The target is a hemerythrin from Candidatus Collierbacteria: MLYMPILTWTKENSVGVKEIDLQHQKMFSIINDLYDSMVVFKAHEGIDEVIESLVDYADFHFKTEEKYFEKFDYEEKEVHEAIHQEYRDEVKRLTEKKGEGVGVEVSYDIFDFLQKWWVGHINFEDKKYTECFNSHGLS

The starting binder is a nanobody, numbered here sequentially along its chain: EVQLVESGGGLVQTGDSLRLSCAASGSDISDFPMAWFRQAPGKQRELVARVALDDRKTYADFAKVRFTISRDTAKQTVYLQMSSLRPEDTAVYYCAVIEWGPVYWGQGTQVTVSS

Predicted complex (target, then binder):
Amino acid sequence: MLYMPILTWTKENSVGVKEIDLQHQKMFSIINDLYDSMVVFKAHEGIDEVIESLVDYADFHFKTEEKYFEKFDYEEKEVHEAIHQEYRDEVKRLTEKKGEGVGVEVSYDIFDFLQKWWVGHINFEDKKYTECFNSHGLS
Amino acid sequence: EVQLVESGGGLVQTGDSLRLSCAASGSDISDFPMAWFRQAPGKQRELVARVALDDRKTYADFAKVRFTISRDTAKQTVYLQMSSLRPEDTAVYYCAVIEWGPVYWGQGTQVTVSS
């Protein structure tokens, strides 16, 4: 039996920049894959690889945004980059191995964080750069 | 909703020390990263210092030696201790909390350092 994905991208999540919208959709897909692997199917083989993909893709996505922040001299560049760094630190804390196996509460903690963080960040912080990016010809 | 109120700003002279306070309500500050930012006239808002959930502290280069961020969870207050103040430290200082994606800001407190 398949469960509904924990993250679904809709046009309400659009930041008005196609390249970034596609990256957000890919990020949601990776998070849904992790959820399916750990919670829905309880199949733990390959979890390290999915976590690695999650970390690597988020970093790639943040660097794409940060490249444009620098190129367009985005007014809130340092604020936004600090938010990205807090995400990196929190994911590292929640996925850091401390010896033997991971408990269920740890698994739920990461998904609650990821779901709330990405939706909140996109809707409240990423949309702030839309006007800057669009005015420089990126849409 | 979290509310942040900064205090402790004012007019000081070069070389003085000043302690800024950020009183938080509506959320437990031990649950979220906290930071101080500053914005000088005509400049972008820039990071001064941050304290992570595990109490790890990070400072901007200009702040590493002269400023200290700390957190008092019993008082629900974050502090920025500033020493050896310079005219270029003149700015509005903002407290911030990063609450699972969005950032919530205080109103800011003015620090003015005269030569």
């Amino acid at each position: 039996m398949l469960y509904m994905p924990i993250l679904t991208w809709t046009k309400e999540n659009s930041v008005g920049v196609k390249e970034i919208d596609l990256q957000h959709q890919k990020m949601f897909s990776i998070i849904n894959d992790l959820y399916d692997s750990m919670v829905v199917f309880k199949a733990h083989e390959g979890i390290d690889e999915v976590i690695e993909s999650l970390v690597d893709y988020a970093d790639f996505h943040f660097k794409t945004e940060e490249k444009y922040f620098e190129k367009f001299d985005y007014e809130e560049k340092e604020v936004h980059e600090a938010i990205h760094q807090e995400y990196r630190d929190e994911v590292k804390r929640l996925t850091e191995k401390k010896g033997e196996g991971v408990g269920v509460e740890v698994s739920y903690d990461i998904f609650d964080f990821l779901q709330k963080w990405w939706v909140g960040h996109i809707n409240f912080e990423d949309k702030k750069y839309t006007e800057c990016f669009n005015s420089h010809g990126l849409s | 909703e979290v509310q942040l109120v900064e205090s402790g700003g004012g007019l000081v002279q070069t070389g003085d020390s000043l302690r800024l306070s950020c009183a938080a309500s509506g959320s437990d500050i031990s649950d979220f990263p906290m930071a101080w930012f500053r914005q000088a006239p005509g400049k972008q808002r820039e990071l001064v210092a941050r304290v992570a959930l595990d109490d790890r502290k990070t400072y901007a280069d200009f702040a590493k030696v002269r400023f200290t961020i700390s957190r008092d969870t019993a008082k629900q207050t974050v502090y920025l201790q500033m020493s050896s103040l310079r005219p270029e430290d003149t700015a509005v200082y903002y407290c911030a909390v990063i609450e699972w994606g969005p950032v919530y800001w205080g109103q800011g407190t003015q620090v003015t350092v005269s030569s």

The site is mostly helical and rich in acidic residues. One stretch of the target runs from a loop at D73 to E76 into a helix carrying E78, V79, A82, I83, E86, D89 and E90, and another helical stretch contributes F113, K116, W117, G120, H121, F124 and E125. The nanobody starts with its framework against the loop and V79, its CDR1 and CDR2 near E86 and D89, and its CDR3 reaching from I83 across to the second stretch. All structures and binding changes here are model predictions, and experiments might show something different. Each variant is compared with its parent, the best design up to that point.

The first variant combines W100Q and G101Y in CDR3, and computed binding drops steeply. In the parent, W100 lies against the target's F113 and K116, while G101 just grazes I83, W117, G120, H121 and E125. The variant cannot be placed on the target with any confidence, so there are no new contacts to read. Losing an aromatic surface could hurt, as could forcing a ring into a glycine's space, and the parent stays.

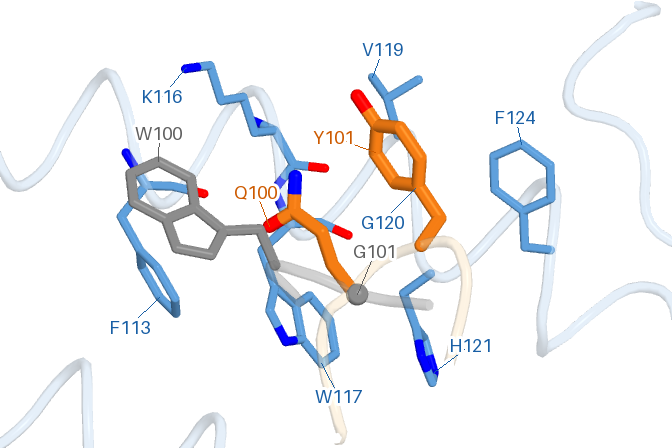
W100Q and G101Y laid onto the parent's pose near the target's F113, K116, W117 and H121, with old side chains gray, new ones orange and target residues blue. Here and below, any dashes link polar atoms that lie close in one sampled model; the discussion ignores those that don't recur across predictions.

With L53I in CDR2 and E99H in CDR3, computed binding goes up. L53 brushes the target's E90 and R93, whereas isoleucine brushes only E90, and neither residue at binder position 99 makes a steady contact. The contacts do not explain the gain. Removing a negative charge near an acidic surface may help, though neither mutation is tested alone. Both are carried forward.

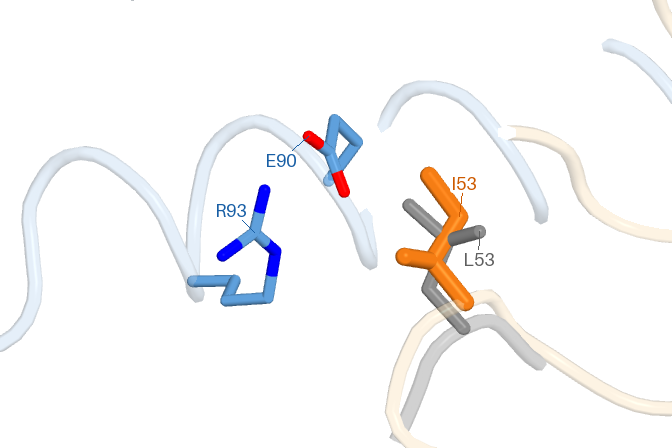
L53I beside the target's E90 and R93.

Next come I98T and G101D, both in CDR3, and computed binding falls a long way. The parent's I98 rests on the target's I83 and E86, and no reliable pose emerges for the variant. Threonine offers less hydrophobic surface to I83, and aspartate would bring a negative charge close to the target's E125. Either could be responsible, and neither is kept.

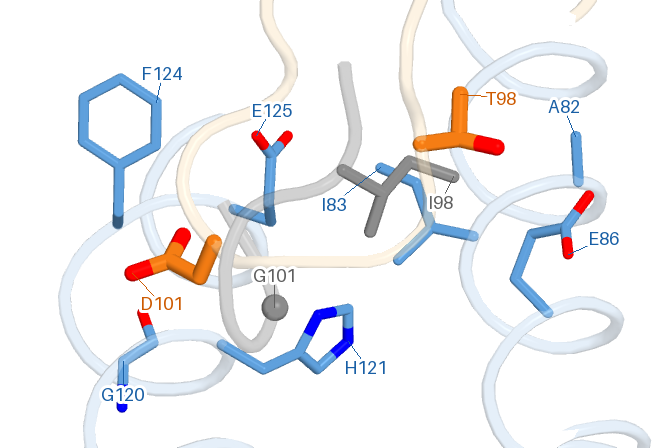
I98T and G101D, with the target's I83, E86, H121 and E125.

Pairing D54A in CDR2 with G101T also sends computed binding sharply down. The binder's D54 has only a glancing contact with the target's R93, which alanine gives up. T101 presses against the target's G120 and H121 and hydrogen bonds to the H121 backbone, and the binder's I98 and H99 pick up A82 and E90. But W100 leaves the target's K116, P102 leaves G120, and V103 loses its backbone hydrogen bond to E125. My reading is that the threonine makes room for itself at its neighbours' expense, although D54A may contribute.

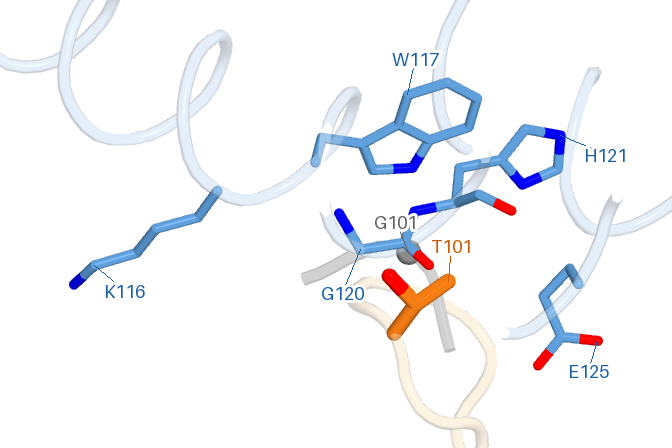
G101T among the target's W117, G120, H121 and E125.

P33K in CDR1 together with P102Y in CDR3 lowers computed binding. Locally both look reasonable: K33 keeps the proline's contact with the target's E86 and adds a salt bridge, and Y102 extends the contact with G120 and F124 to E125. Elsewhere, however, the binder's Q44 trades a hydrogen bond to the target's D73 for one to the E78 backbone, L47 loses its backbone hydrogen bond to E78, and I98 comes off I83. The binder's R56 also ends up near the like charge of the target's R93. The whole nanobody seems to shift, at a cost the new contacts do not cover.

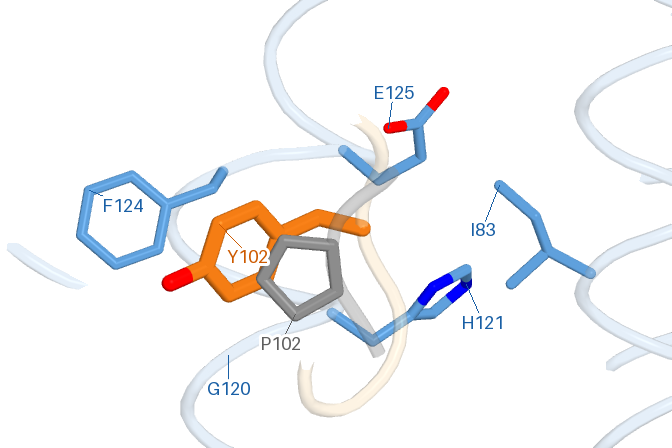
P102Y beside the target's G120, F124 and E125.

P102R on its own raises computed binding substantially. Arginine retains the proline's contacts with the target's G120 and F124 and also lies along E125, which the binder's V103 no longer packs against. The backbone of G101 gains a hydrogen bond to the target's H121, and I98 adds a contact with A82. A positive charge suits this acidic neighbourhood, but no salt bridge appears, so the benefit may come as much from letting the loop settle once the proline is gone. This variant becomes the parent.

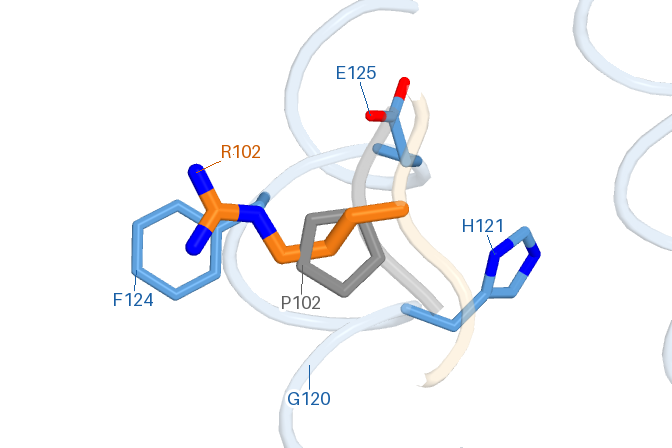
P102R with the target's G120, H121, F124 and E125.

When H99R is combined with G101Y, computed binding goes down. H99 only skims the target's E86, and arginine finds no steady partner. The tyrosine spreads over the target's K116, W117, G120, H121 and F124, and the backbone of the binder's W100 gains a hydrogen bond to W117. In exchange, the glycine's backbone bond to H121 disappears, R102 is lifted from G120 and F124, and V103 loses its backbone bond to E125. The ring appears to take over surface that the loop was already using well.

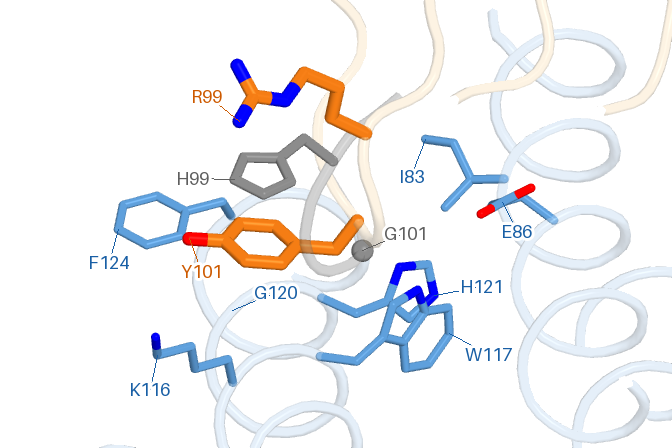
H99R and G101Y, with the target's E86, K116, W117, G120, H121 and F124.

W100L with R102L leaves computed binding about where it was. L100 reaches the target's F113 and K116 just as tryptophan does, and adds a backbone hydrogen bond to E86. L102 holds on to the target's F124 but not G120 or E125. A gain at one position may offset a loss at the other, or both may be nearly neutral. Either way, this combination manages without the large ring or the positive charge, but it does not replace the parent.

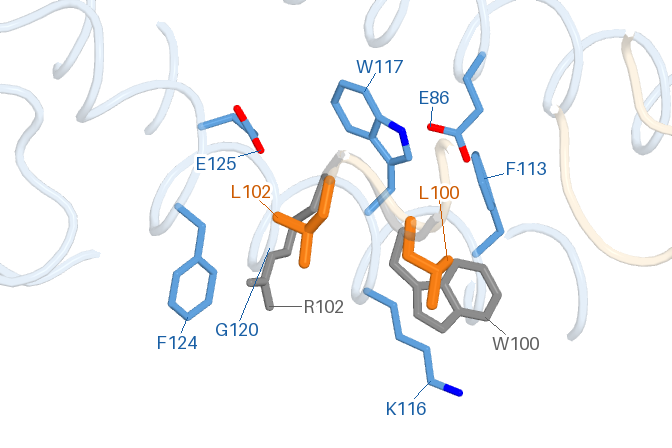
W100L and R102L, with the target's E86, F113, K116 and F124.

The single CDR2 mutation R56Y makes no appreciable difference to computed binding. The binder's R56 forms a salt bridge with the target's D89, and tyrosine has no steady contact in its place. That bridge seems to be worth little, perhaps because the binder's R50 also pairs with D89. The parent keeps its arginine.

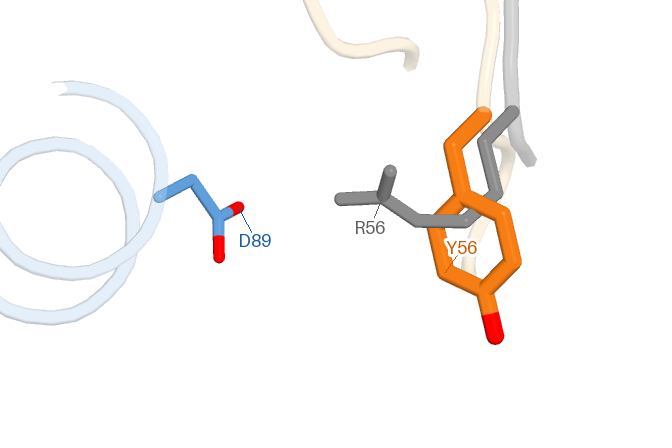
R56Y near the target's D89.

With G101N alone, computed binding falls heavily. The asparagine looks well engaged, hydrogen bonding to the backbone of the target's K116 and W117 and nestling against W117, G120 and H121. The binder's W100 also gains a backbone bond to W117, and R50 a salt bridge with E86. Yet the backbone bonds from binder position 101 to H121 and from V103 to E125 are lost, R102 leaves G120, and the framework's R45 leaves V79. Here the cost can be assigned to replacing the glycine, and I infer that even a modest side chain keeps the loop from lying close against this helix.

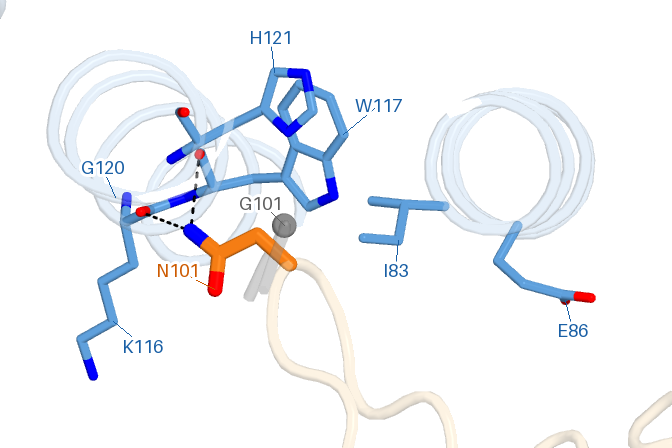
G101N among the target's K116, W117, G120 and H121.

For G101D with R102T, computed binding declines. D101 sits against the target's W117, G120 and H121 without the glycine's backbone bond, and T102 keeps none of the arginine's contacts with G120, F124 and E125. The binder again gains the W100 bond to W117 and the R50 bridge to E86, and again loses the V103 bond to E125. This resembles the asparagine's rearrangement, now with a more negative loop facing an acidic target.

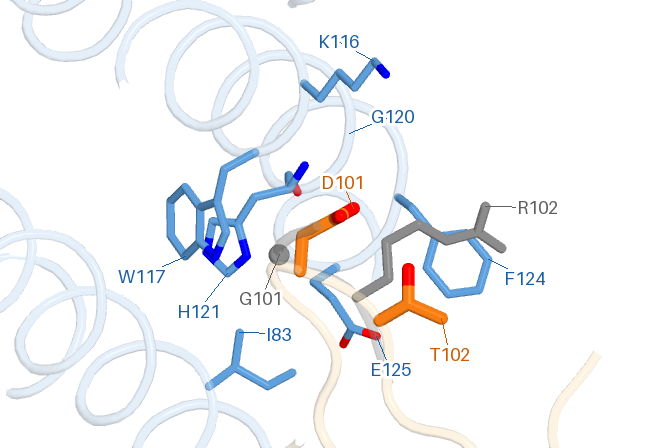
G101D and R102T, with the target's W117, G120, H121, F124 and E125.

Combining P33S with W100L brings computed binding up. Serine makes only light contact with the target's E86, where proline sat firmly. L100 again preserves the contacts with F113 and K116 and adds a backbone hydrogen bond to E86. The binder's R50 gains a contact with the target's Q85, while R45 gives up its salt bridge with E76. Smaller side chains may let the CDR3 backbone approach E86, but the two mutations cannot be separated. Both go into the new parent.

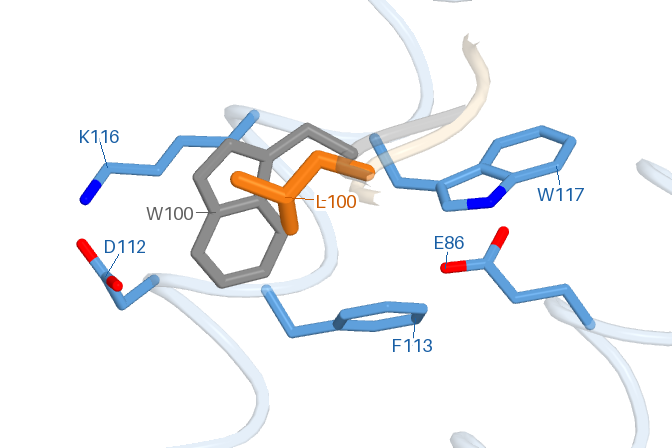
W100L with the target's E86, F113 and K116.

I53K and I98Y together reduce computed binding. I53 by now rests on the target's E90, and lysine turns that into a salt bridge while coming close to the positive R93. Y98 covers the same A82, I83 and E86 as isoleucine. The binder gains a hydrogen bond from S33 to E86 and salt bridges from R45 to E76 and R50 to E86, but R50 leaves Q85, and L100 loses both F113 and its backbone bond to E86. The bulkier ring may displace CDR3, and repulsion may offset the lysine's bridge.

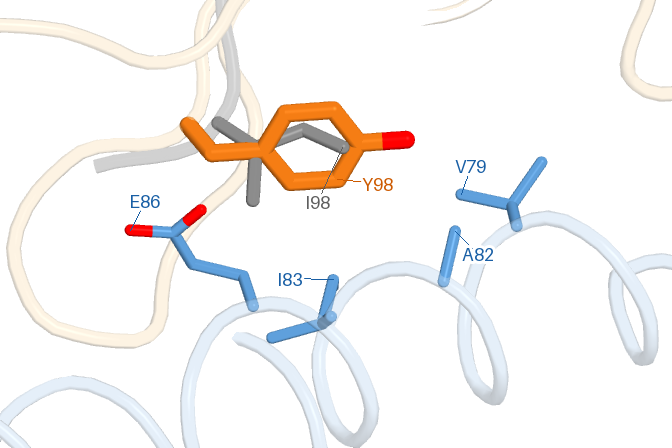
I98Y against the target's V79, A82, I83 and E86.

Under R50E and L100I, computed binding goes down by a wide margin. The binder's R50 lies on the target's Q85 and pairs with D89, whereas glutamate makes no steady contact. I100 is the milder change, keeping K116 and the backbone bond to E86 while exchanging F113 for W117. The binder's R45 regains its bridge to E76. Charge reversal beside the target's E86 and D89 is the likelier cause, though it is not isolated.

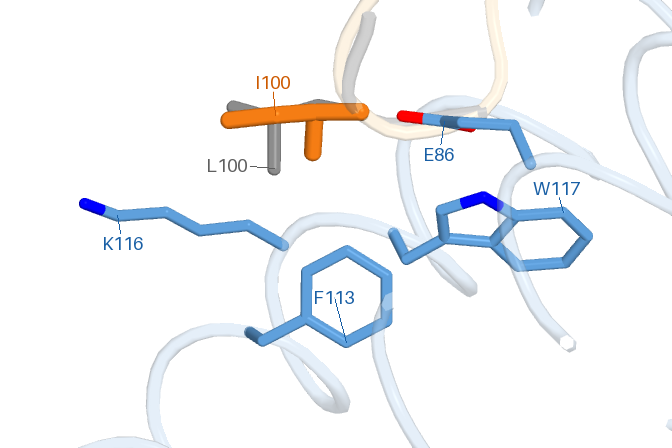
L100I with the target's E86, F113, K116 and W117.

I98D with R102K produces a large drop in computed binding, and the variant has no trustworthy pose. In the parent, I98 covers the target's A82, I83 and E86, and R102 covers G120, F124 and E125. Lysine at least preserves charge and much of the reach. I suspect the aspartate more, since it would put a carboxylate on a hydrophobic patch next to E86.

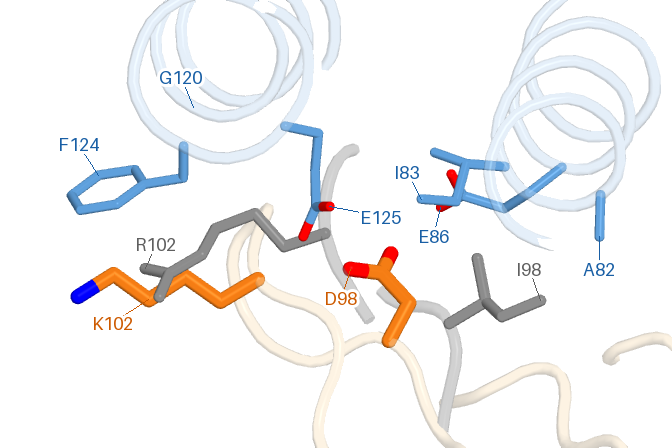
I98D and R102K laid onto the parent's pose, near the target's A82, I83, E86, F124 and E125.

Computed binding also plunges with G101P and R102Y, and the placement of the binder is again too uncertain to interpret. In this parent, the G101 backbone hydrogen bonds to both E86 and H121 of the target. Proline lacks an amide hydrogen and restricts the backbone, so it could disrupt that arrangement. Losing the arginine that lies on G120, F124 and E125 may add to the cost.

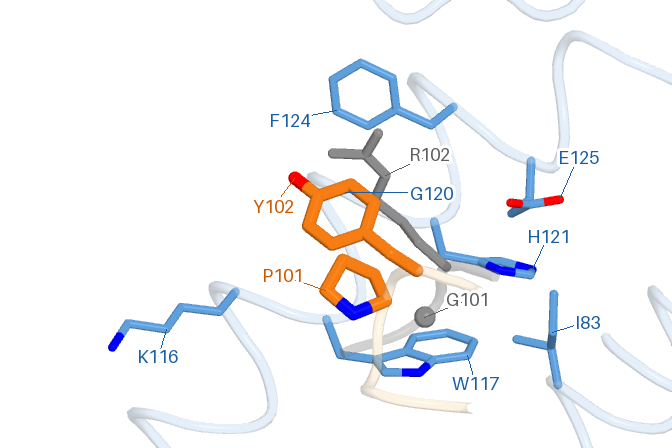
G101P and R102Y, with the target's W117, G120, H121, F124 and E125.

G101W paired with R102A takes computed binding down. Tryptophan covers the target's W117, G120, H121 and F124 and hydrogen bonds to the K116 backbone, but the glycine's bonds to E86 and H121 go, and A102 keeps none of the arginine's contacts. The binder's S33 and R50 gain polar contacts with E86, and L100 a backbone bond to W117, while R50 leaves Q85 and I98 comes off A82 and I83. The added surface apparently does not repay what the rest of the loop loses.

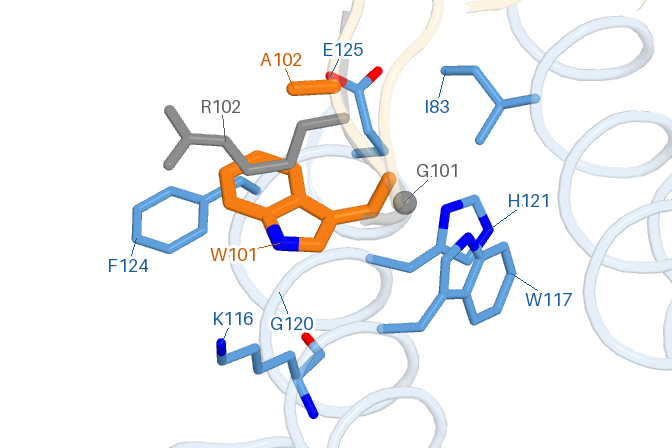
G101W and R102A, with the target's K116, W117, G120, H121 and F124.

The best design overall carries P33S, L53I, E99H, W100L and P102R. Its computed binding is far above that of the starting nanobody, and its interface is predicted with confidence. Its sequence is: EVQLVESGGGLVQTGDSLRLSCAASGSDISDFSMAWFRQAPGKQRELVARVAIDDRKTYADFAKVRFTISRDTAKQTVYLQMSSLRPEDTAVYYCAVIHLGRVYWGQGTQVTVSS

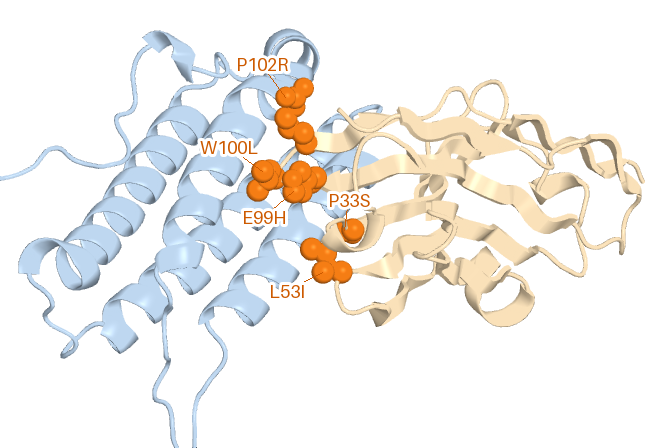
The final complex, with the target pale blue, the binder pale orange and the side chains that differ from the start as orange spheres.

For this target, the predictions favor a CDR3 that lies close to the helices, with backbone hydrogen bonds to the target's E86, H121 and E125. Binder position 101 is best left as glycine: every variant that replaces it lowers computed binding, even when it adds contacts, although only asparagine is tested alone. Position 98 appears to need a compact hydrophobic side chain such as isoleucine over the target's A82 and I83, and leucine is enough at 100 to meet F113 and K116. At 102, arginine is clearly favored over proline, lying along the target's G120, F124 and E125, though leucine holds level when paired with L100.

Outside CDR3, the predictions favor keeping the binder's R50 opposite D89, while the bridge from R56 is dispensable. The framework, never varied here, covers the target's V79 with F37, R45 and W105, and hydrogen bonds to D73, Y74 and E78 through Q44 and L47. The things to avoid are acidic side chains facing this acidic surface, polar or bulky replacements at binder position 98, and new salt bridges or larger side chains that come at the price of the loop's backbone hydrogen bonds.